# Mutations in a minibinder directed at a bacterial thiol-disulfide oxidoreductase

This site on a bacterial thiol-disulfide oxidoreductase posed a mixed chemical problem: exposed aromatic and aliphatic side chains lay among charged groups and loop backbone. A binder had to cover the nonpolar surface without stranding polar atoms away from water.

Target sequence: MTAQLHVVFDGNCGFCTRAVGWAQKLDRGHRVELHASQVPGVLDRFGVTPEQADAAVWAVREEWGVGGHAVGGAHAVAVVLDTALGIHVTERVYGLPLIGRALEAAYRWVAEHRRHFPGVTPWCEQHPGQCGPGH

Starting binder, 77 residues: SEELEEAERDNSGGNVYFYIVFLFAVDMLADYARQRGDPELLARLRRIVRSFLERNRPFMSRRMRRLFEEFIEELEQ

Modelled complex:
Amino acid sequence: MTAQLHVVFDGNCGFCTRAVGWAQKLDRGHRVELHASQVPGVLDRFGVTPEQADAAVWAVREEWGVGGHAVGGAHAVAVVLDTALGIHVTERVYGLPLIGRALEAAYRWVAEHRRHFPGVTPWCEQHPGQCGPGH
Amino acid sequence: SEELEEAERDNSGGNVYFYIVFLFAVDMLADYARQRGDPELLARLRRIVRSFLERNRPFMSRRMRRLFEEFIEELEQ
């Protein structure tokens, strides 16, 4: 299998779509696979609830299998960047609990205000027919 | 391989997360400027990114330099 990491993101969010587009741009080695939470079966496949998906982006390592350990929020962003770039910065950041808490607080603020940030065309609008009609 | 060498450089040589967050922020501002039809803001953003690249070039990996150069090219369009 070529993908090492799966990312579950809000495909109806233009800001979120821009963010994962950047992850894809950085991922020259094709280590990261993107999944819009609105695609049927995605949440069940990765063990992410609709509530979790609404609150944050999630990352799941392929080596942990279906229903593996998902990390969310700022931690997920760090894991995605590490994987896309082939680096190991997450261990340093999250080994210091105060820094990890500060990053999660910053992530929460951005997530709560994400509708105020310029976004791109949402992923589900770019890929009509892949996303579920009911959301 | 080359990719492993670049990764080691990013691990040891720089604030790679900061470089990426910086470009992500400029990307949003550039889209805002395009939507408003504000070429002066686009030109200013171009200068800011170019200045940042030149100041930080000695501390960047080759792949981060290429990322910035490609981004500047996109802003000039």

All structures were computed, and each outcome came from comparing predicted interfaces rather than from measurement. Every variant was built on and compared with the current lead, initially the starting binder. Residues belong to the binder unless assigned to the target.

(1) When I20->E and D31->E were put into the binder, predicted affinity fell sharply. In helix 2, I20 had rested against target L26 and L81, and D31 had formed a salt bridge with target R18. No reliable complex emerged. Placing a carboxylate between leucines was a plausible cause, though the mutations were not separated. Neither was kept.

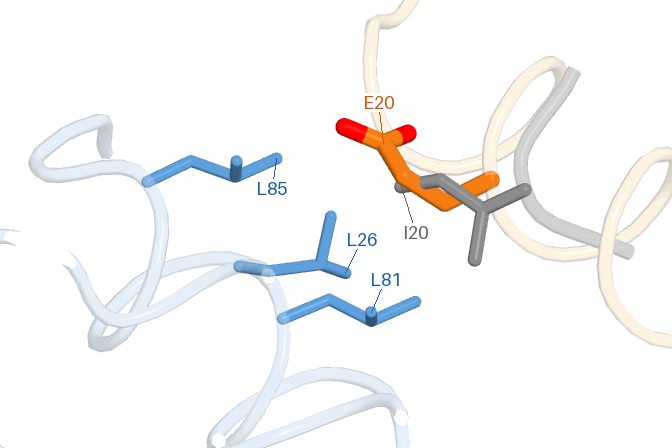
I20->E near target L26, L81 and L85, with the old side chain gray, the new one orange and target residues blue. These views use one predicted model apiece and draw its polar contacts as dashes; a bond that most other predictions lack is treated as absent in the text.

(2) Once S12->K, D31->S and Q35->R were made, predicted recognition improved. S31 replaced the salt bridge to target R18 with a hydrogen bond. Unlike Q35, R35 reached the backbone of target G119, and that hydrogen bond may have outweighed the like charge of target R18 nearby. K12, in helix 1, only grazed target R92. This variant became the current lead.

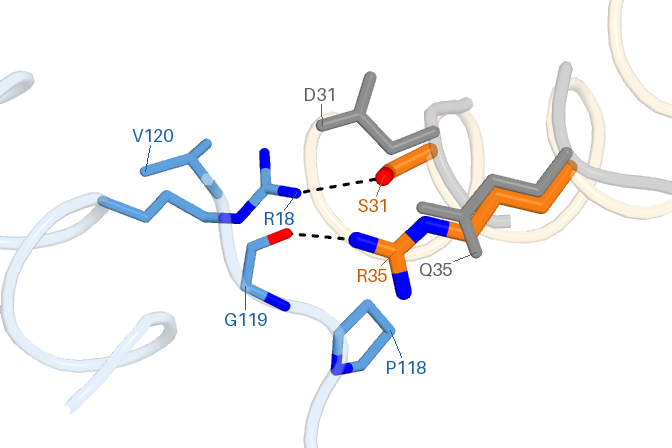
D31->S and Q35->R with target R18, P118, G119 and V120.

(3) When the binder took on R35->K and E74->Q, its modelled engagement was about the same. K35 gave up the hydrogen bond to target G119 but stayed in faint contact, while position 74 in helix 4 brushed target K25 with either side chain. That hydrogen bond therefore seemed dispensable here. The current lead was retained.

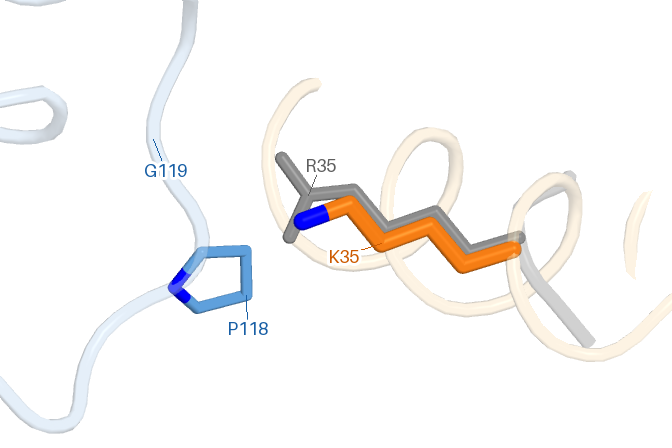
R35->K beside target P118 and G119.

(4) With A7->I and R35->G introduced, predicted affinity dropped steeply. Position 7 in helix 1 remained marginal, near target L85 and I87, whereas G35 lost contact with target G119. The binder shifted, breaking hydrogen bonds from N11 to target H88 and R92 and from Y17 to target D82. Glycine may also have loosened helix 2. Both mutations were discarded.

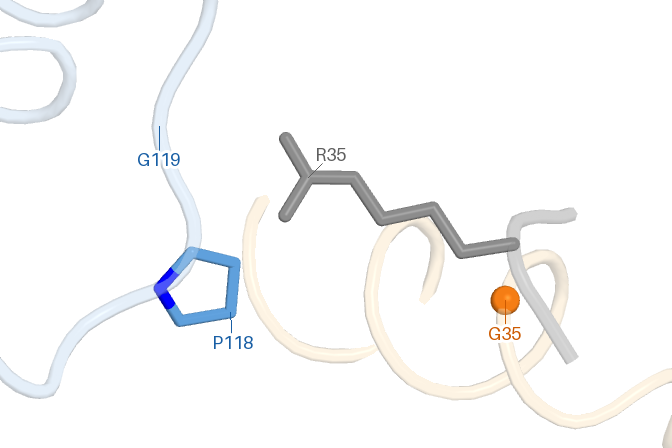
R35->G beside target P118 and G119.

(5) After L23->D and S31->T were made, computed recognition deteriorated severely. L23 had lain against target W22, and S31 had hydrogen-bonded to target R18; the variant could not be placed reliably. Aspartate is a poor cover for an indole ring, and branched threonine can strain a helix, so either could have contributed. The current lead stood.

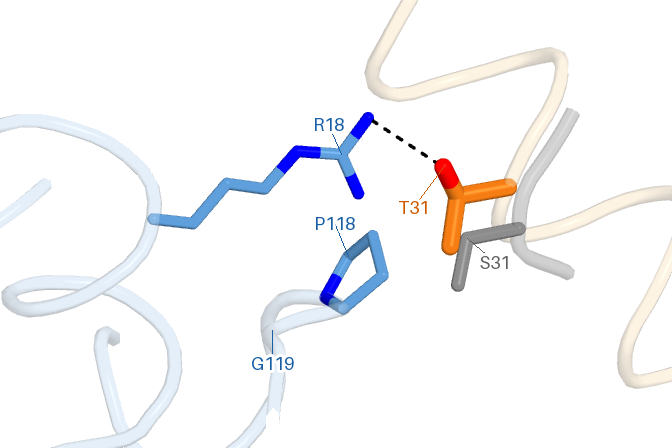
S31->T with target R18, P118 and G119.

(6) When the binder took on R9->Q and Y32->L, its predicted engagement was enhanced. Position 9 in helix 1 had no persistent target contact before or after, and in this model L32 in helix 2 lacked even the tyrosine's light touch on target P118. The contacts did not explain the gain. Both mutations entered the current lead.

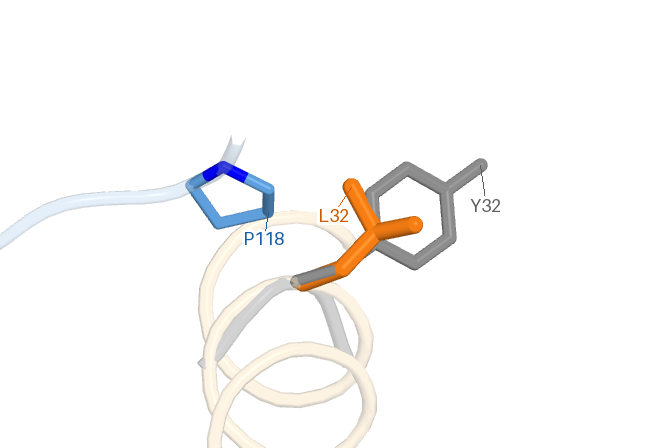
Y32->L near target P118.

(7) Putting Y17->D and I20->F into the binder greatly lowered predicted affinity. Y17, in helix 2, had nestled among target A78, L81 and V89, hydrogen-bonding to target D82, T90 and the A78 backbone. No dependable binding mode remained. Aspartate probably sacrificed that packing and repelled target D82, while phenylalanine may have crowded the space I20 filled beside target L26 and L81. Neither was adopted.

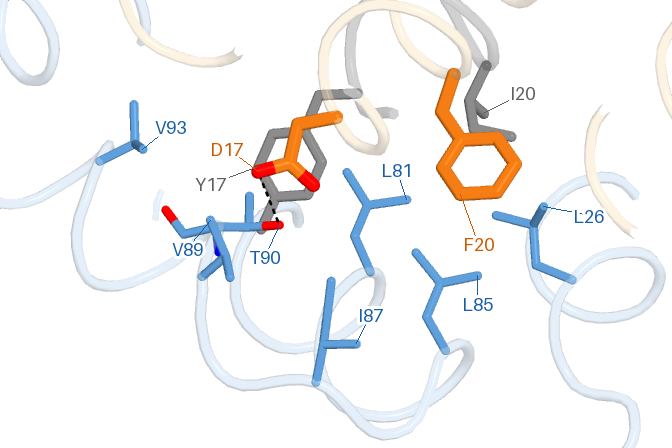
Y17->D and I20->F among target L26, L81, L85, I87, V89 and T90.

(8) With E6->D and N11->D made in helix 1, modelled recognition improved. Like N11, D11 lay against target I87, hydrogen-bonded to the backbone of target H88 and bonded through its own backbone to target R92. Its charge added a salt bridge with that arginine, the likeliest source of the gain, since position 6 made no lasting contact. This variant became the current lead.

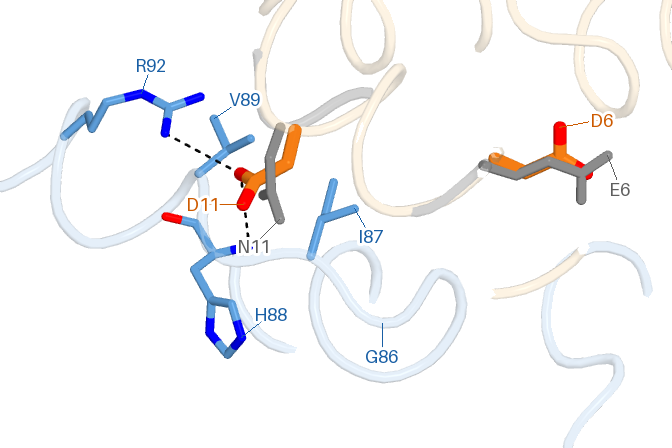
N11->D and E6->D with target G86, I87, H88, V89 and R92.

(9) When the binder acquired D11->L and R35->E, its expected engagement was impaired. L11 touched target I87 and V89 but lacked the polar links to target H88 and R92. E35 no longer reached target P118 or G119, and Y17 lost target A78 and V89 while settling against target T90. Both ends of the interface appeared to suffer, and the variant was set aside.

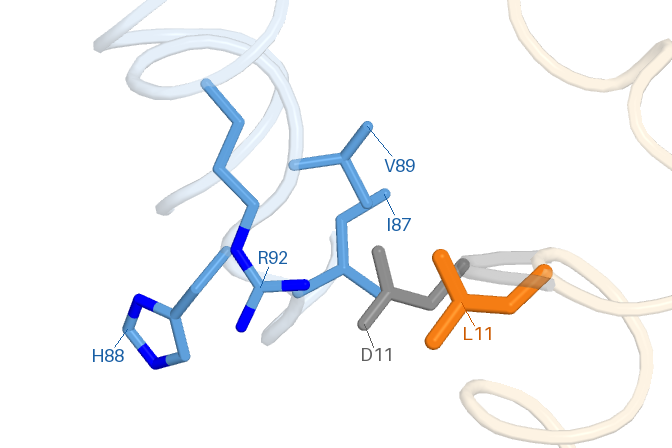
D11->L with target I87, H88, V89 and R92.

(10) When E3->K and L67->V were introduced, predicted affinity fell markedly. Charge reversal in helix 1 removed a salt bridge to target R31. In helix 4, the shorter V67 kept target L26 but no longer reached target W22. The binder moved, and D11 lost packing and hydrogen bonds, suggesting that local losses had spread. The current lead was unchanged.

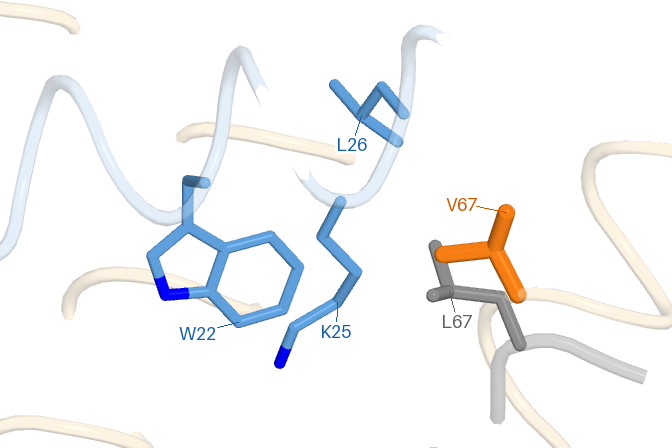
L67->V with target W22, K25 and L26.

(11) Once A7->G and F71->Y were made, computed recognition deteriorated greatly. G7 lost alanine's light contact with target L85, G86 and I87, whereas Y71 in helix 4 still leaned on target W22. The binder shifted, parting E3 from target R31 and D11 from target I87 and H88. Glycine may have destabilized helix 1, although the added hydroxyl could not be excluded. Neither was kept.

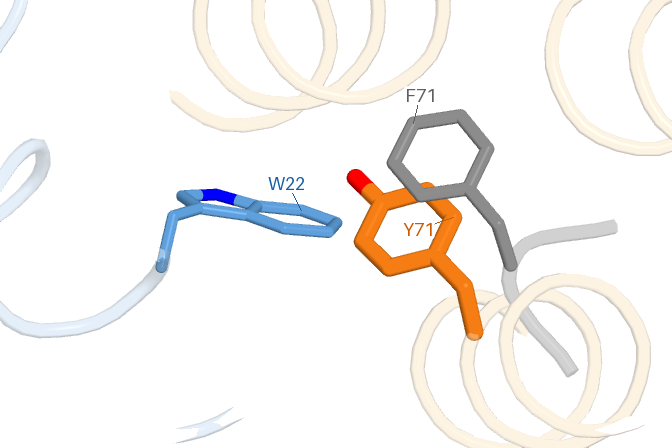
F71->Y beside target W22.

(12) When the binder took on Y17->F, D27->Y and R63->M, its predicted engagement was severely impaired. The mutations removed the Y17 hydroxyl near target D82 and T90, the D27 carboxylate that bound target R18 and W22, and the R63 group bonded to the backbone of target L85. No credible complex formed, suggesting that at least some of this polar chemistry mattered. The variant was dropped.

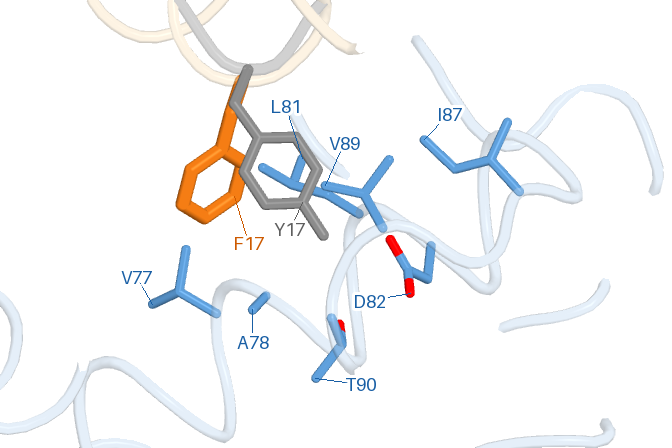
Y17->F, overlaid on the earlier design's pose, with target A78, L81, D82, V89 and T90.

(13) With D11->Q, S31->Y and L67->W put in, modelled affinity fell steeply. Q11 kept its hydrogen bonds but lost the salt bridge to target R92. Y31 exchanged a hydrogen bond to target R18 for packing against target R18 and P118, and W67 still met target W22 and L26. Lost charge or excess bulk may have been responsible. None was carried forward.

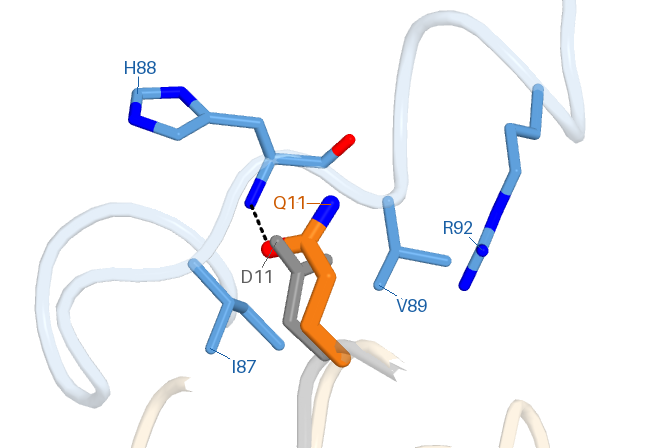
D11->Q with target I87, H88, V89 and R92.

(14) After E3->V and Y17->V were made, predicted recognition worsened sharply. V3 could not pair with target R31, and V17 merely skimmed target L81 and T90, apparently too short to replace tyrosine. D11 also lost its polar links to target H88 and R92. New packing of I20 against target L85 did not compensate, and the current lead stood.

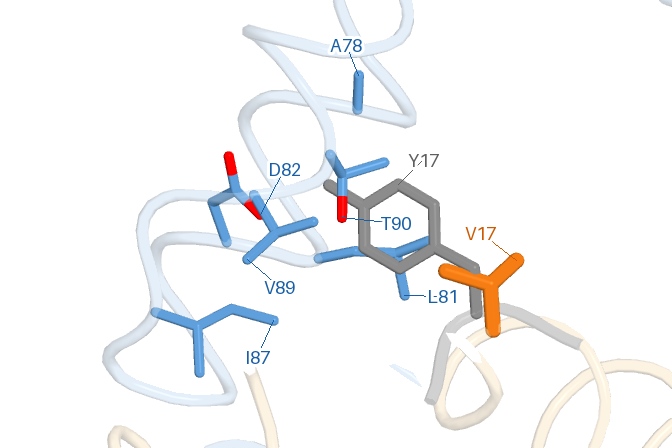
Y17->V among target A78, L81, D82, I87, V89 and T90.

(15) When the binder acquired F24->G and M28->W, its computed engagement was heavily impaired. F24, in helix 2, had covered target F15, R18, A19 and W22; glycine scarcely reached the last. W28 kept most of methionine's partners, losing target F117 but bonding to the backbone of target P118. Y17 and I20 also lost contacts. The missing phenyl ring probably left a cavity. Both mutations were discarded.

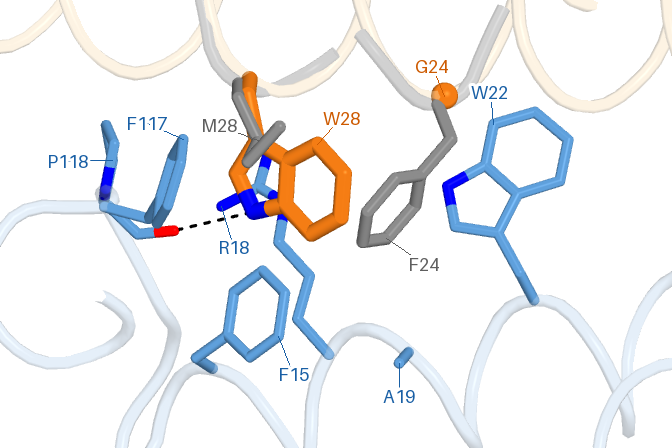
M28->W and F24->G with target F15, R18, A19, W22, F117 and P118.

(16) Putting R63->E and L67->V into helix 4 greatly reduced predicted affinity. E63 left target L85 for a salt bridge with target R28, which E70 also engaged. As in variant 10, V67 lost target W22, and contacts of E3 and D11 were disrupted. The recurrence cast suspicion on valine without isolating it. The variant was rejected.

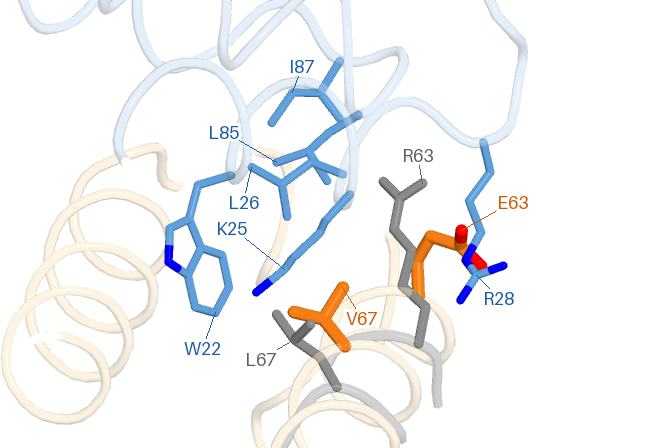
L67->V and R63->E with target W22, K25, L26, R28, L85 and I87.

(17) With D10->E and E74->P made, modelled recognition deteriorated strongly. Position 10 in helix 1 stayed peripheral, near target I87. P74 lost the salt bridge to target K25 and may have distorted helix 4, since L67 also left target W22. The salt bridge from D11 to target R92 disappeared too. Neither mutation was retained.

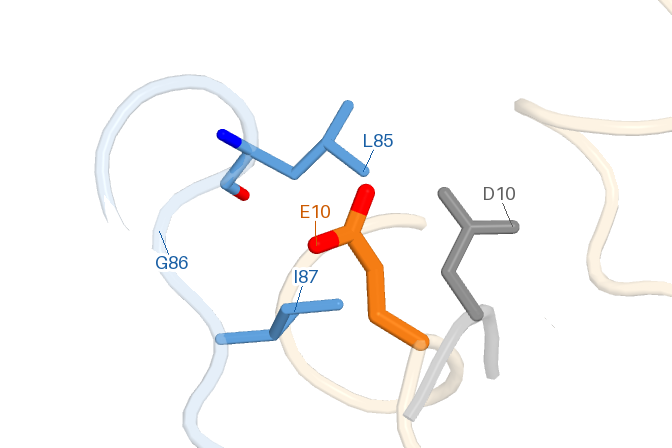
D10->E near target L85, G86 and I87.

Variant 8 was the best design overall, with a confidently modelled interface and far better predicted binding than the start. It carried E6->D, R9->Q, N11->D, S12->K, D31->S, Y32->L and Q35->R.

Final sequence: SEELEDAEQDDKGGNVYFYIVFLFAVDMLASLARRRGDPELLARLRRIVRSFLERNRPFMSRRMRRLFEEFIEELEQ

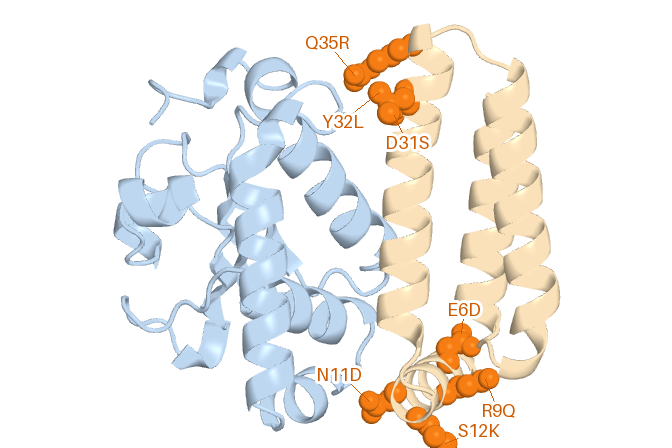
The final complex, with the target pale blue, the binder pale orange and side chains that differ from the start as orange spheres.

The predictions favored a nonpolar core on helix 2: I20 against target L26 and L81, and L23, F24 and M28 across the patch around target F15 and W22, supported by L67 and F71 from helix 4. Position 17 suited tyrosine, which both packed and hydrogen-bonded. Around this core, acidic side chains at 3, 11, 27 and 74 met target R31, R92, R18 and K25, respectively. The favored designs also had a small polar serine at 31, a long basic residue at 35 near target G119, and R63 at target L85.

Because mutations always came in groups, individual preferences remained inferences. The predictions disfavored variants with acids at 17, 20 or 23, smaller side chains at 17, 24 or 67, uncharged replacements for D11 or D27, or glycine or proline within the helices.